The first residue to notice at this site is a histidine, one of the pair that holds the iron-sulfur cluster in a Rieske protein. Around it the surface offers a second histidine, an arginine, several lysines and a small patch of leucine and proline. The target here is the Rieske (2Fe-2S) protein from *Pseudomonas*, or possibly one domain of it, and the binder is an antibody Fv. All structures and binding outcomes described here are computed predictions, not laboratory measurements.

Target sequence: MNTAREVATDAPYIDVMAAADLPPGTQCVHVIGTRRVLLCHPQGQGIFAVSDMCPHARQPLSGGTMNGSSITCLKHGARFDLGNGQPLNGVCKKALQTFEIRIRDERIEVFLPVAP

Starting antibody, heavy and light chains: VH: EVQLQESGPSLVKPSQTLSLTCSVTGDSVSNNDWSWIRKFPGNKLEYMGYINDDGWLDYHPSLKSRISITRDTSKNQYYLQLNSVTTEDTATYYCASNLEGVWGAGTTVTVSS VL: DIVLTQSPATLSVTPGDSVSLSCRASQSVLTMLHWYQQKSHESPRLLIKYASERASGIPSRFSGSGSGTDFTLSINSVETEDFGMYFCQQSLVSPDTFGGGTKLEIK

Folding the sequences together gives this model.
Amino acid sequence: MNTAREVATDAPYIDVMAAADLPPGTQCVHVIGTRRVLLCHPQGQGIFAVSDMCPHARQPLSGGTMNGSSITCLKHGARFDLGNGQPLNGVCKKALQTFEIRIRDERIEVFLPVAP
Amino acid sequence: EVQLQESGPSLVKPSQTLSLTCSVTGDSVSNNDWSWIRKFPGNKLEYMGYINDDGWLDYHPSLKSRISITRDTSKNQYYLQLNSVTTEDTATYYCASNLEGVWGAGTTVTVSS
Amino acid sequence: DIVLTQSPATLSVTPGDSVSLSCRASQSVLTMLHWYQQKSHESPRLLIKYASERASGIPSRFSGSGSGTDFTLSINSVETEDFGMYFCQQSLVSPDTFGGGTKLEIK
């Protein structure tokens, strides 16, 4: 017996960019409202969305080195898992904020709940 | 708004320790990253280091053996200590908030015998 | 250390002129380049952060552009209160470094 899938709210997924414009090994920053969102496509991995703010350095994370599903901040070398935001080395104790994504009609969409 | 004010001696003898205080108002010292910057005669600026909200320290490598930045949340202050000063440490010293880019008025310290 | 080279060292202008100040980095700083103004007997004031974002309260006649190694601060229609020193700062790689400054003075 399958549980019927009832409608869940999909809002607010925001259309950001074409998936083809973010090839493997690249990253791209998007400002959506007041939020800076970093899209990451590491080699051999899926696409991730994270805050463009290193929680340790308090400056943009963009340009950070990607390796597997991790990103390393250039300032002090804090390293984070792109999927769940957990710190991966002893430099930072705070998690990196992550966002859910989906690819729809060859577009990357990011889940950004509407602020109250 | 956040405001910062440096205080400490204006004259320090060579080989002594320079100690400065930054008093913060309009924000908690635990909510920001707090810097010390100095300006030498001739208008050259040097970023000495900072302490972040978790107490993590980032020091200029040339100062790392002599510098200490600390904070006291109960007094809402943070501090600079620079050991073993020489005349080359003569400068105007500023404290600053990293998030807002707001600087104190600066305090001039002369290192002289 | 990343060296920031500012040019010109001095720029003499009449109020109402539009000017551009240059900052060049010895290696890429991405967009982690900030501009400060320091007038005589005052503390530095943040004008532009992250190459192009005006800080709070900064008039729209100030704008910044550039990325990588070449950055420009533009002042459209200089006002008398704009005379003073201008510094760039990079924050990508520790230690943070500053440029040598450009003095904007009245012609």

Residues are numbered sequentially along each chain, not by an antibody scheme. That first histidine is H76, and its partner is H56. In the starting model, heavy-chain W56 packs against both, while heavy-chain Y50 and D58 also touch H76. Heavy-chain D33 and D53 form salt bridges with the target's R58, and D53 and D54 with its K94. The light chain covers the other side: M32 and Y50 rest on P60, L92 meets L74, S91 hydrogen-bonds to Q59 and K75, and D96 pairs with K75.

The first candidate combines heavy-chain L99V with light-chain M32V, L92I and V93F. Engineered into the starting design, this set is predicted to tighten binding, and it becomes the incumbent. V99 still packs on the target's R58, V32 on P60 and I92 on L74. The clearest new contact is F93, which reaches L74 where V93 had no steady partner. A larger nonpolar side chain plausibly suits that leucine, though four changes arrived together and none can be credited alone.

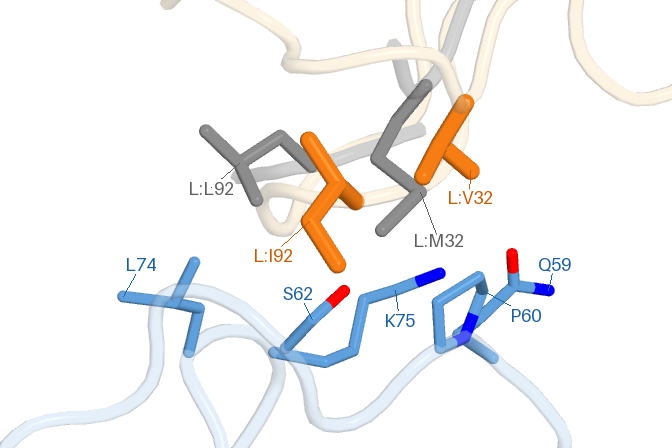
Light-chain L92I and M32V, with the target's Q59, P60, S62, L74 and K75; old side chains are gray, new ones orange and target residues blue. Each close-up shows one of several predicted models, with close polar atoms joined by dashes; the text counts only contacts that most of the models share.

Next come light-chain L30Y and S91Q. As a result of this pair, affinity is predicted to increase, so both are carried forward. L30 made only glancing contact with the target, whereas Y30 packs on G63 and L74. Q91 keeps the hydrogen bond to Q59 and the backbone one to K75 that S91 made. Heavy-chain N32 also gains a hydrogen bond to R58, and light-chain Y50 gains one to Q59. The larger side chain at position 30 may help, but the pair was not separated.

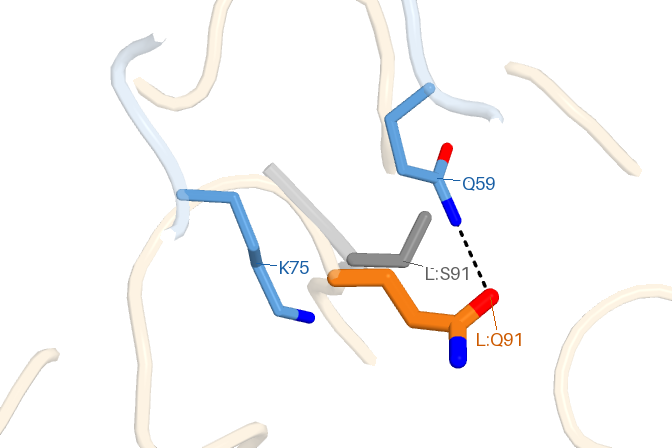
Light-chain S91Q, with the target's Q59 and K75.

The following candidate makes heavy-chain W56Y and light-chain Y30G. Predicted affinity for the target after these changes is about the same, and the incumbent stays. Y56 still packs on H56 and H76 but gives up W56's contact with V91. G30, having no side chain, loses the contacts with G63 and L74. Tyrosine is still aromatic, which may be enough for the histidines. A cost from one change could also be hidden by a gain from the other.

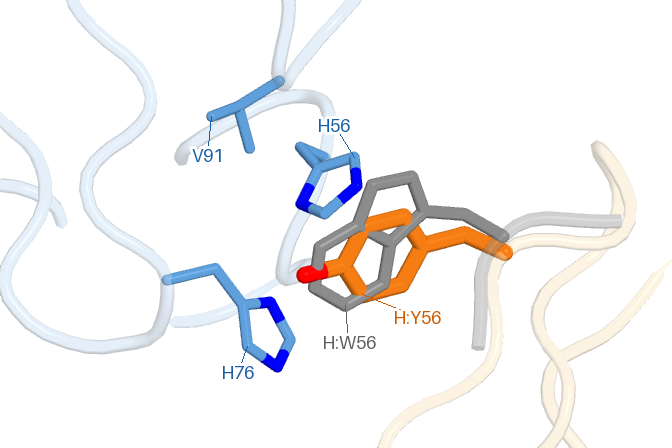
Heavy-chain W56Y, with the target's H56, H76 and V91.

Heavy-chain W56F is now joined by light-chain Q91T, I92V and F93V. The variant's affinity probably sinks far below the incumbent's, so nothing is carried forward. F56 still packs on both histidines, T91 keeps its hydrogen bonds and V92 stays on L74. V93, however, barely grazes K75 and no longer packs on L74. The hydrogen bonds from heavy-chain N32 to R58 and light-chain Y50 to Q59 also vanish. The smaller side chain at 93 may contribute, but the set doesn't isolate it.

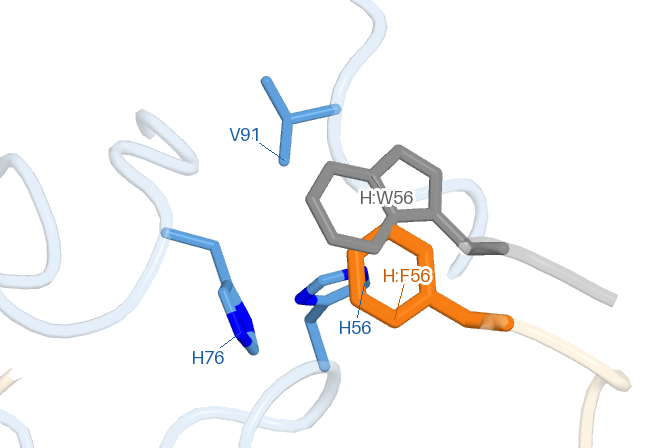
Heavy-chain W56F, with the target's H56, H76 and V91.

The next set is heavy-chain D33K and Y50E with light-chain Y50F and S94G. Engineered into the incumbent, it is predicted to loosen binding severely, and it is dropped. In the incumbent, D33 forms a salt bridge with R58, and heavy-chain Y50 packs on H76. Light-chain Y50 hydrogen-bonds to Q59 and packs on P60, while S94 touches K75. The new contacts can't be read, because the model is unsure how this variant would sit. Still, K33 puts positive charge where D33 faced an arginine, a likely source of repulsion.

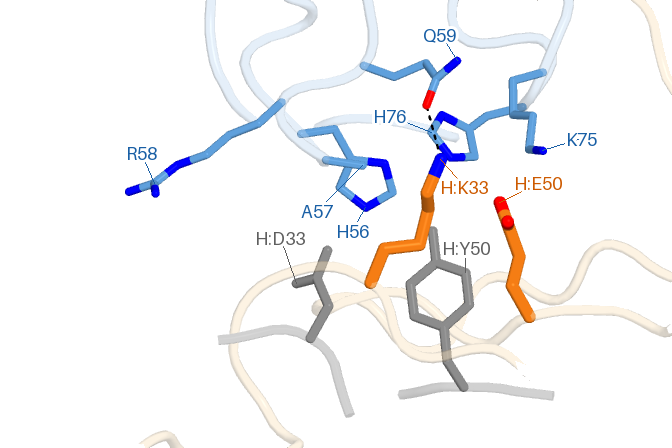
Heavy-chain D33K and Y50E, with the target's H56, A57, R58, Q59, K75 and H76.

Then heavy-chain Y50G is tried alongside light-chain Q91D, I92S and F93G. As a result, affinity is predicted to decrease sharply, and the incumbent holds its place. Heavy-chain Y50 had packed on H76, Q91 had bonded to Q59 and K75, and I92 and F93 had both covered L74. No reliable placement emerges for the replacements. Serine and glycine offer L74 much less nonpolar surface, which probably hurts, though the individual costs are unknown.

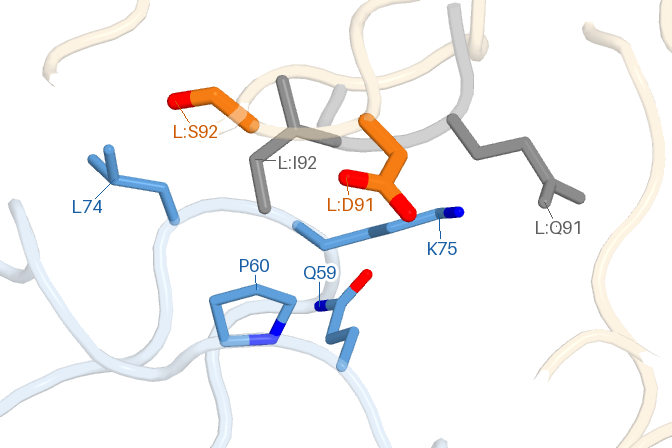
Light-chain Q91D and I92S, with the target's Q59, P60, L74 and K75.

Another candidate carries heavy-chain N32Y with light-chain Y30M, Q91E and F93D. Its predicted affinity for the target is greatly reduced, and the incumbent remains. The residues replaced were N32, bonded to R58; Y30, packed on G63 and L74; Q91, bonded to Q59 and K75; and F93, packed on L74. The variant's own contacts are too uncertain to describe. A charged aspartate is a poor match for L74, so F93D is one plausible problem among four changes.

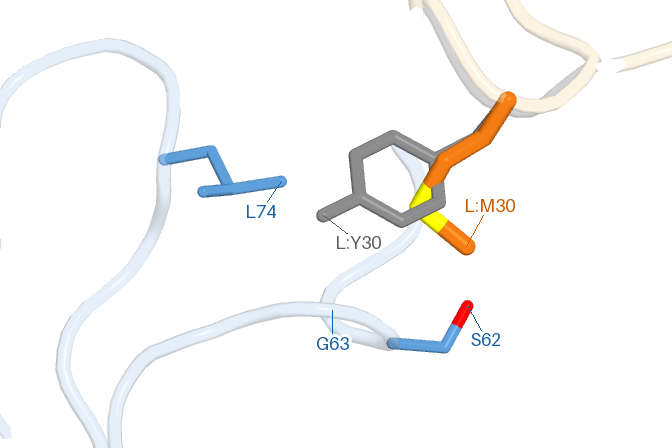
Light-chain Y30M laid onto the earlier design's pose, with the target's S62, G63 and L74.

Heavy-chain D53Y and D58N are tested with light-chain Q91L and F93Q. The variant's affinity probably falls far below the incumbent's, so these changes go no further. D53 had formed salt bridges with both R58 and K94, while D58 had hydrogen-bonded to H76 and packed on it. Q91 had bonded to Q59 and K75, and F93 had packed on L74. The model gives no dependable new arrangement, but removing two negative charges near basic residues is a likely part of the loss.

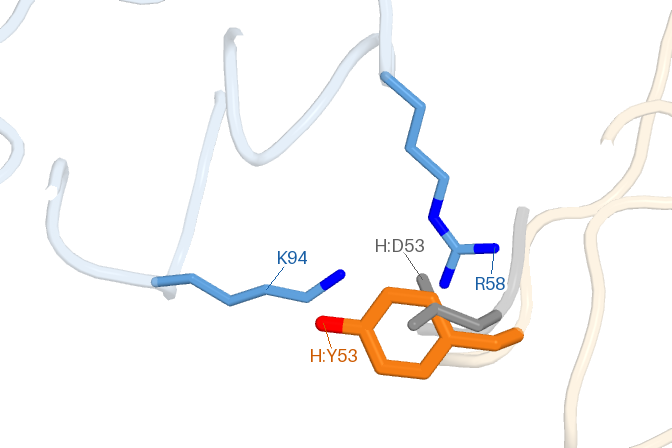
Heavy-chain D53Y laid onto the earlier design's pose, with the target's R58 and K94.

All the changes in the next candidate are in the heavy chain: N31S, D54E, W56Y and N98T. Engineered into the incumbent, they are predicted to tighten binding, and this becomes the new incumbent. D54 had only a salt bridge with K94. E54 keeps it, packs on K93 and K94, and hydrogen-bonds to the backbone of both. N52 gains hydrogen bonds to H56, while D33 keeps its salt bridge with R58 but loses its packing there. Y56 still covers both histidines. Glutamate's extra length may explain its broader reach, though the gain belongs to the set.

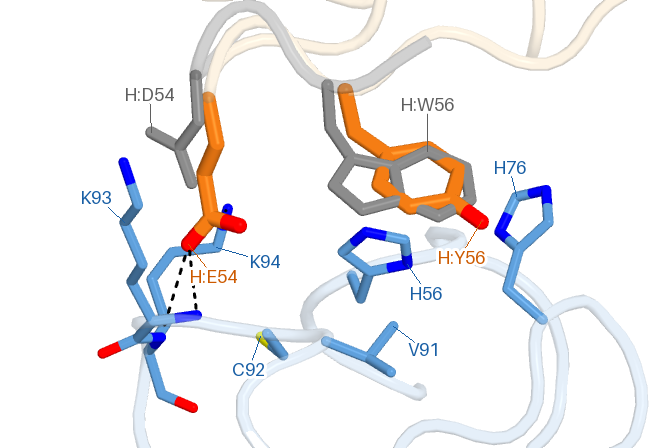
Heavy-chain D54E and W56Y, with the target's H56, H76, V91, C92, K93 and K94.

Heavy-chain D53Y, Y56H and D58T are combined with light-chain I92Q. As a result, affinity is predicted to decrease by a large margin, leaving the incumbent in place. D53 had bridged to R58 and K94, Y56 had packed on H56 and H76, D58 had bonded to H76, and I92 had packed on L74. The variant's contacts can't be placed with confidence. Losing two acidic side chains beside a basic surface is again a reasonable suspect, but not an isolated one.

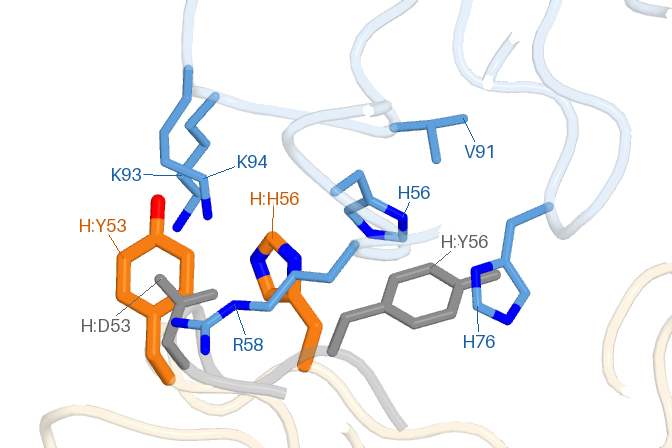
Heavy-chain D53Y and Y56H laid onto the earlier design's pose, with the target's H56, R58, H76, V91, K93 and K94.

Here heavy-chain S31N, Y56F and V99L meet light-chain I92L. Predicted affinity for the target is far lower, and none of the four is kept. F56 still packs on both histidines, and L99 on R58. N31 even gains a backbone hydrogen bond to R58, and D33 packs there again. Against that, L92 touches L74 only lightly, N52 loses a hydrogen bond to H56, and E54 loses its bonds to the K93 and K94 backbone. Those losses may outweigh the gains, but the contacts don't show which change starts them.

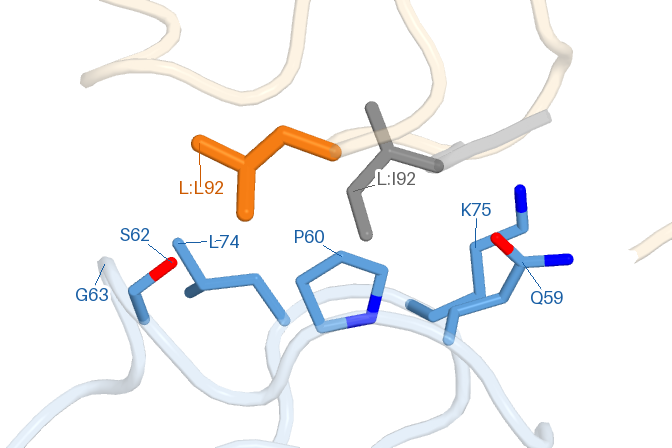
Light-chain I92L, with the target's Q59, P60, S62, G63, L74 and K75.

Only two changes come next: heavy-chain N32L and light-chain Y30D. The variant's affinity probably drops far below the incumbent's, which stays. N32 had hydrogen-bonded to R58, and Y30 had packed on G63 and L74. The model can't settle the variant's position. Leucine's side chain can't hydrogen-bond as asparagine's can, and aspartate brings charge towards a leucine, so either change could plausibly hurt.

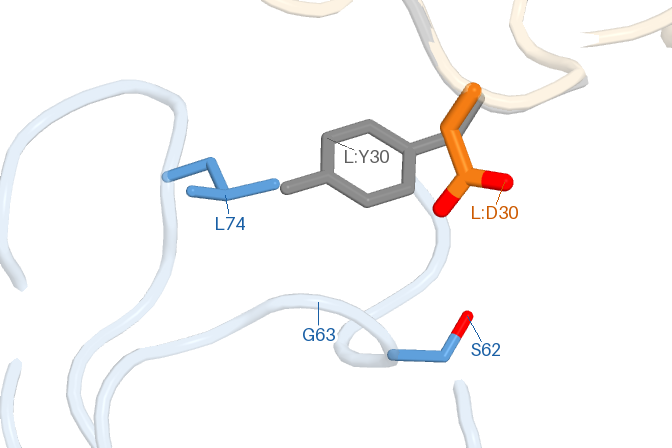
Light-chain Y30D laid onto the earlier design's pose, with the target's S62, G63 and L74.

Light-chain I92L and F93V form another pair. Engineered into the incumbent, they are predicted to loosen binding strongly, and they are not adopted. L92 still packs on L74, but V93 only brushes K75, and Y30 loses its hold on L74. E54 also loses its hydrogen bond to the K94 backbone. Some contacts appear: heavy-chain Y50 bonds to H76, light-chain E53 bridges to R36, and S94 packs on K75. Thinner nonpolar cover on L74 may matter more than these gains.

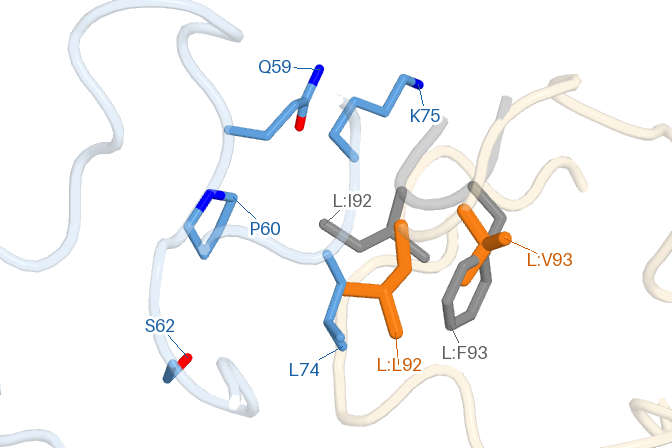
Light-chain I92L and F93V, with the target's Q59, P60, S62, L74 and K75.

A broader candidate has heavy-chain Y50S with light-chain Y30F, V32E and F93Y. As a result of the set, affinity is predicted to fall steeply, and the incumbent is unchanged. Heavy-chain Y50 had packed on H76, V32 on P60, Y30 on G63 and L74, and F93 on L74. The replacements have no trustworthy placement. Y30F and F93Y are mild swaps, so the charge V32E brings to a proline contact, or the shrinkage at heavy-chain 50, seems the likelier trouble.

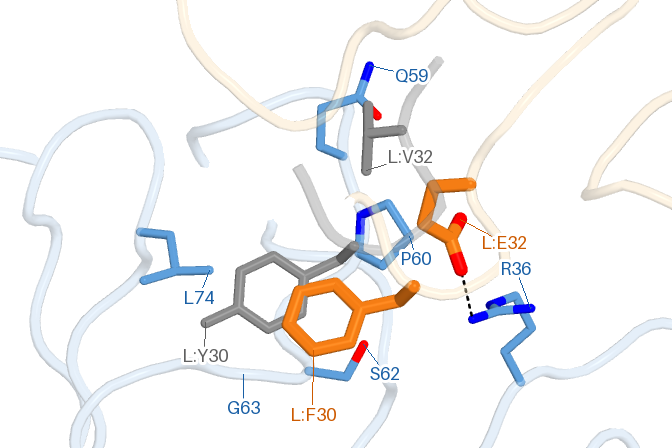
Light-chain Y30F and V32E, with the target's R36, Q59, P60, S62, G63 and L74.

Heavy-chain N52L and D53Y are tried as a pair. Predicted affinity for the target is much reduced, so both are left behind. L52 packs on H56 but loses N52's hydrogen bonds to it. Y53 packs on K94 and hydrogen-bonds to it, yet the salt bridges with R58 and K94 are gone. E54 gains a bond to H56 but loses its packing on K93 and its bonds to the K93 and K94 backbone. Heavy-chain Y50 picks up contacts with K75 and H76. Swapping charge and polarity for bulk seems a poor trade here.

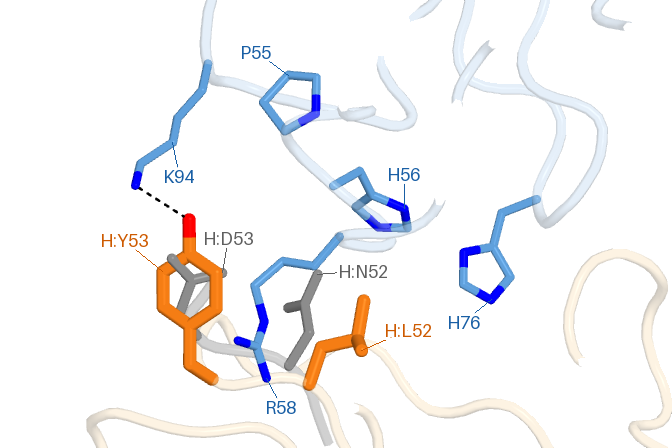
Heavy-chain D53Y and N52L, with the target's P55, H56, R58, H76 and K94.

Heavy-chain S31T and N52G are now joined by light-chain F93L and D96N. The variant's affinity probably lies far below the incumbent's, and the incumbent carries on. S31 had barely met R58, but N52 had hydrogen-bonded to H56, F93 had packed on L74, and D96 had formed a salt bridge with K75. The new contacts remain unresolved. Asparagine has no charge to offer K75, and glycine has no side chain to reach H56, so both are plausible contributors.

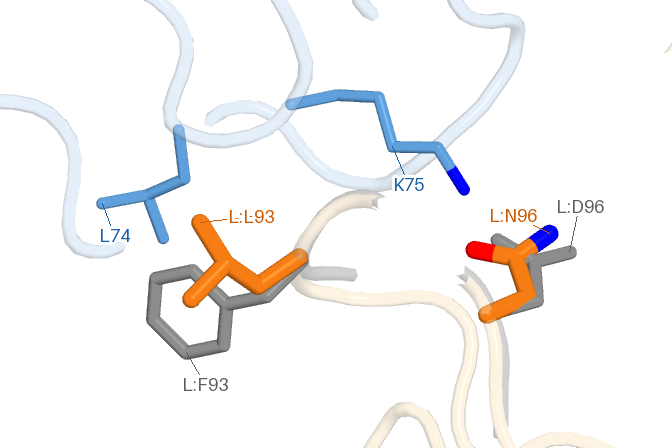
Light-chain F93L and D96N laid onto the earlier design's pose, with the target's L74 and K75.

The next set is heavy-chain D33R with light-chain Y30T, Y50S and F93W. Engineered into the incumbent, it is predicted to loosen binding badly, and it is set aside. D33 had bridged to R58, Y30 and F93 had packed on L74, and light-chain Y50 had bonded to Q59 and packed on P60. The model doesn't commit to a position for the variant. Placing one arginine against another probably causes repulsion, though the other three changes may add to the loss.

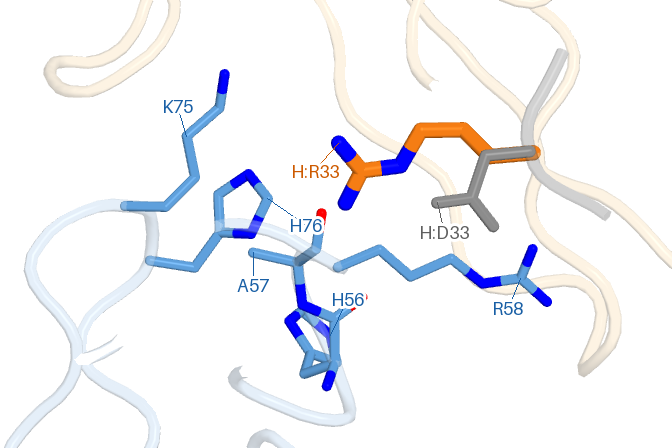
Heavy-chain D33R laid onto the earlier design's pose, with the target's H56, A57, R58, K75 and H76.

Finally, heavy-chain E54D is combined with light-chain Q91T, I92L and F93V. As a result, affinity is predicted to decrease greatly, and the incumbent stands. D54 keeps the salt bridge with K94 but loses E54's packing on K93 and K94 and its bonds to their backbone. T91 keeps its hydrogen bonds but not the packing on Q59. L92 and V93 still pack on L74, though Y30 no longer does, and N52 loses a bond to H56. Aspartate's shorter side chain may explain the narrower contact at 54.

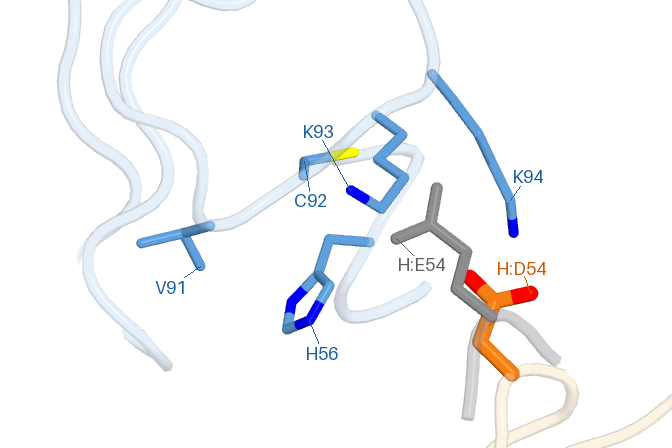
Heavy-chain E54D, with the target's H56, V91, C92, K93 and K94.

The overall best is therefore the candidate that brought in heavy-chain S31, E54, Y56 and T98, on top of V99 and the light-chain changes Y30, V32, Q91, I92 and F93. It is predicted to bind far better than the starting antibody.

Final antibody, heavy and light chains: VH: EVQLQESGPSLVKPSQTLSLTCSVTGDSVSSNDWSWIRKFPGNKLEYMGYINDEGYLDYHPSLKSRISITRDTSKNQYYLQLNSVTTEDTATYYCASTVEGVWGAGTTVTVSS VL: DIVLTQSPATLSVTPGDSVSLSCRASQSVYTVLHWYQQKSHESPRLLIKYASERASGIPSRFSGSGSGTDFTLSINSVETEDFGMYFCQQQIFSPDTFGGGTKLEIK

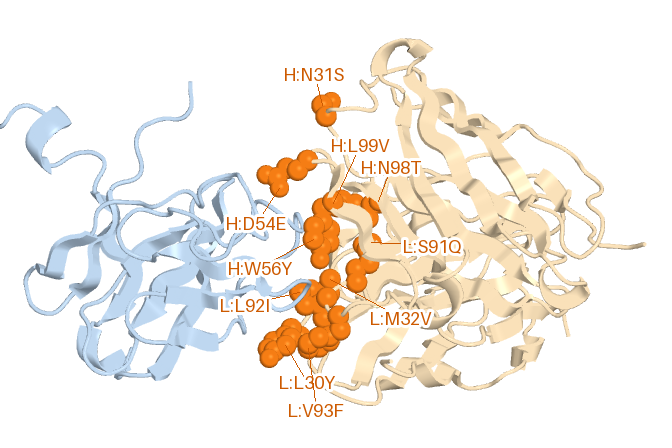
The whole final complex, with the target in pale blue, the binder in pale orange and the side chains that differ from the start as orange spheres.

What the predictions favor is a binder with two different faces. The heavy chain meets the basic side of the site and wants negative charge there. D33 faces R58, D53 faces R58 and K94, and E54 spans K93 and K94. Every candidate that replaced D33 with a basic residue or D53 with tyrosine fares far worse, always with other changes present. Glutamate at 54 makes broader contacts than aspartate, although it was never tested alone.

Around the histidines, the predictions favor an aromatic side chain at heavy-chain 56, where tyrosine serves in the best design and tryptophan served before it. Heavy-chain Y50 and D58 support H76, and N52 offers hydrogen bonds to H56. Every set that altered one of these three falls well short.

The light chain suits the less polar side. I92 and F93 cover L74, V32 rests on P60, and Q91 and Y50 reach Q59, while D96 supplies the negative charge for K75. Polar or charged replacements at 92 and 93 appear only in much weaker candidates, but so do leucine at 92 and valine, leucine, tyrosine and tryptophan at 93, so nonpolar or aromatic character alone is no guarantee. Position 30 is less certain: Y30 adds contact, yet glycine there, paired with W56Y, costs nothing overall.

The things to avoid are positive charge facing R58, the loss of acidic groups near the lysines, and charge set against L74 or P60. Because nearly every candidate mixed several changes, these remain predicted tendencies, and testing single changes would be the way to sharpen them.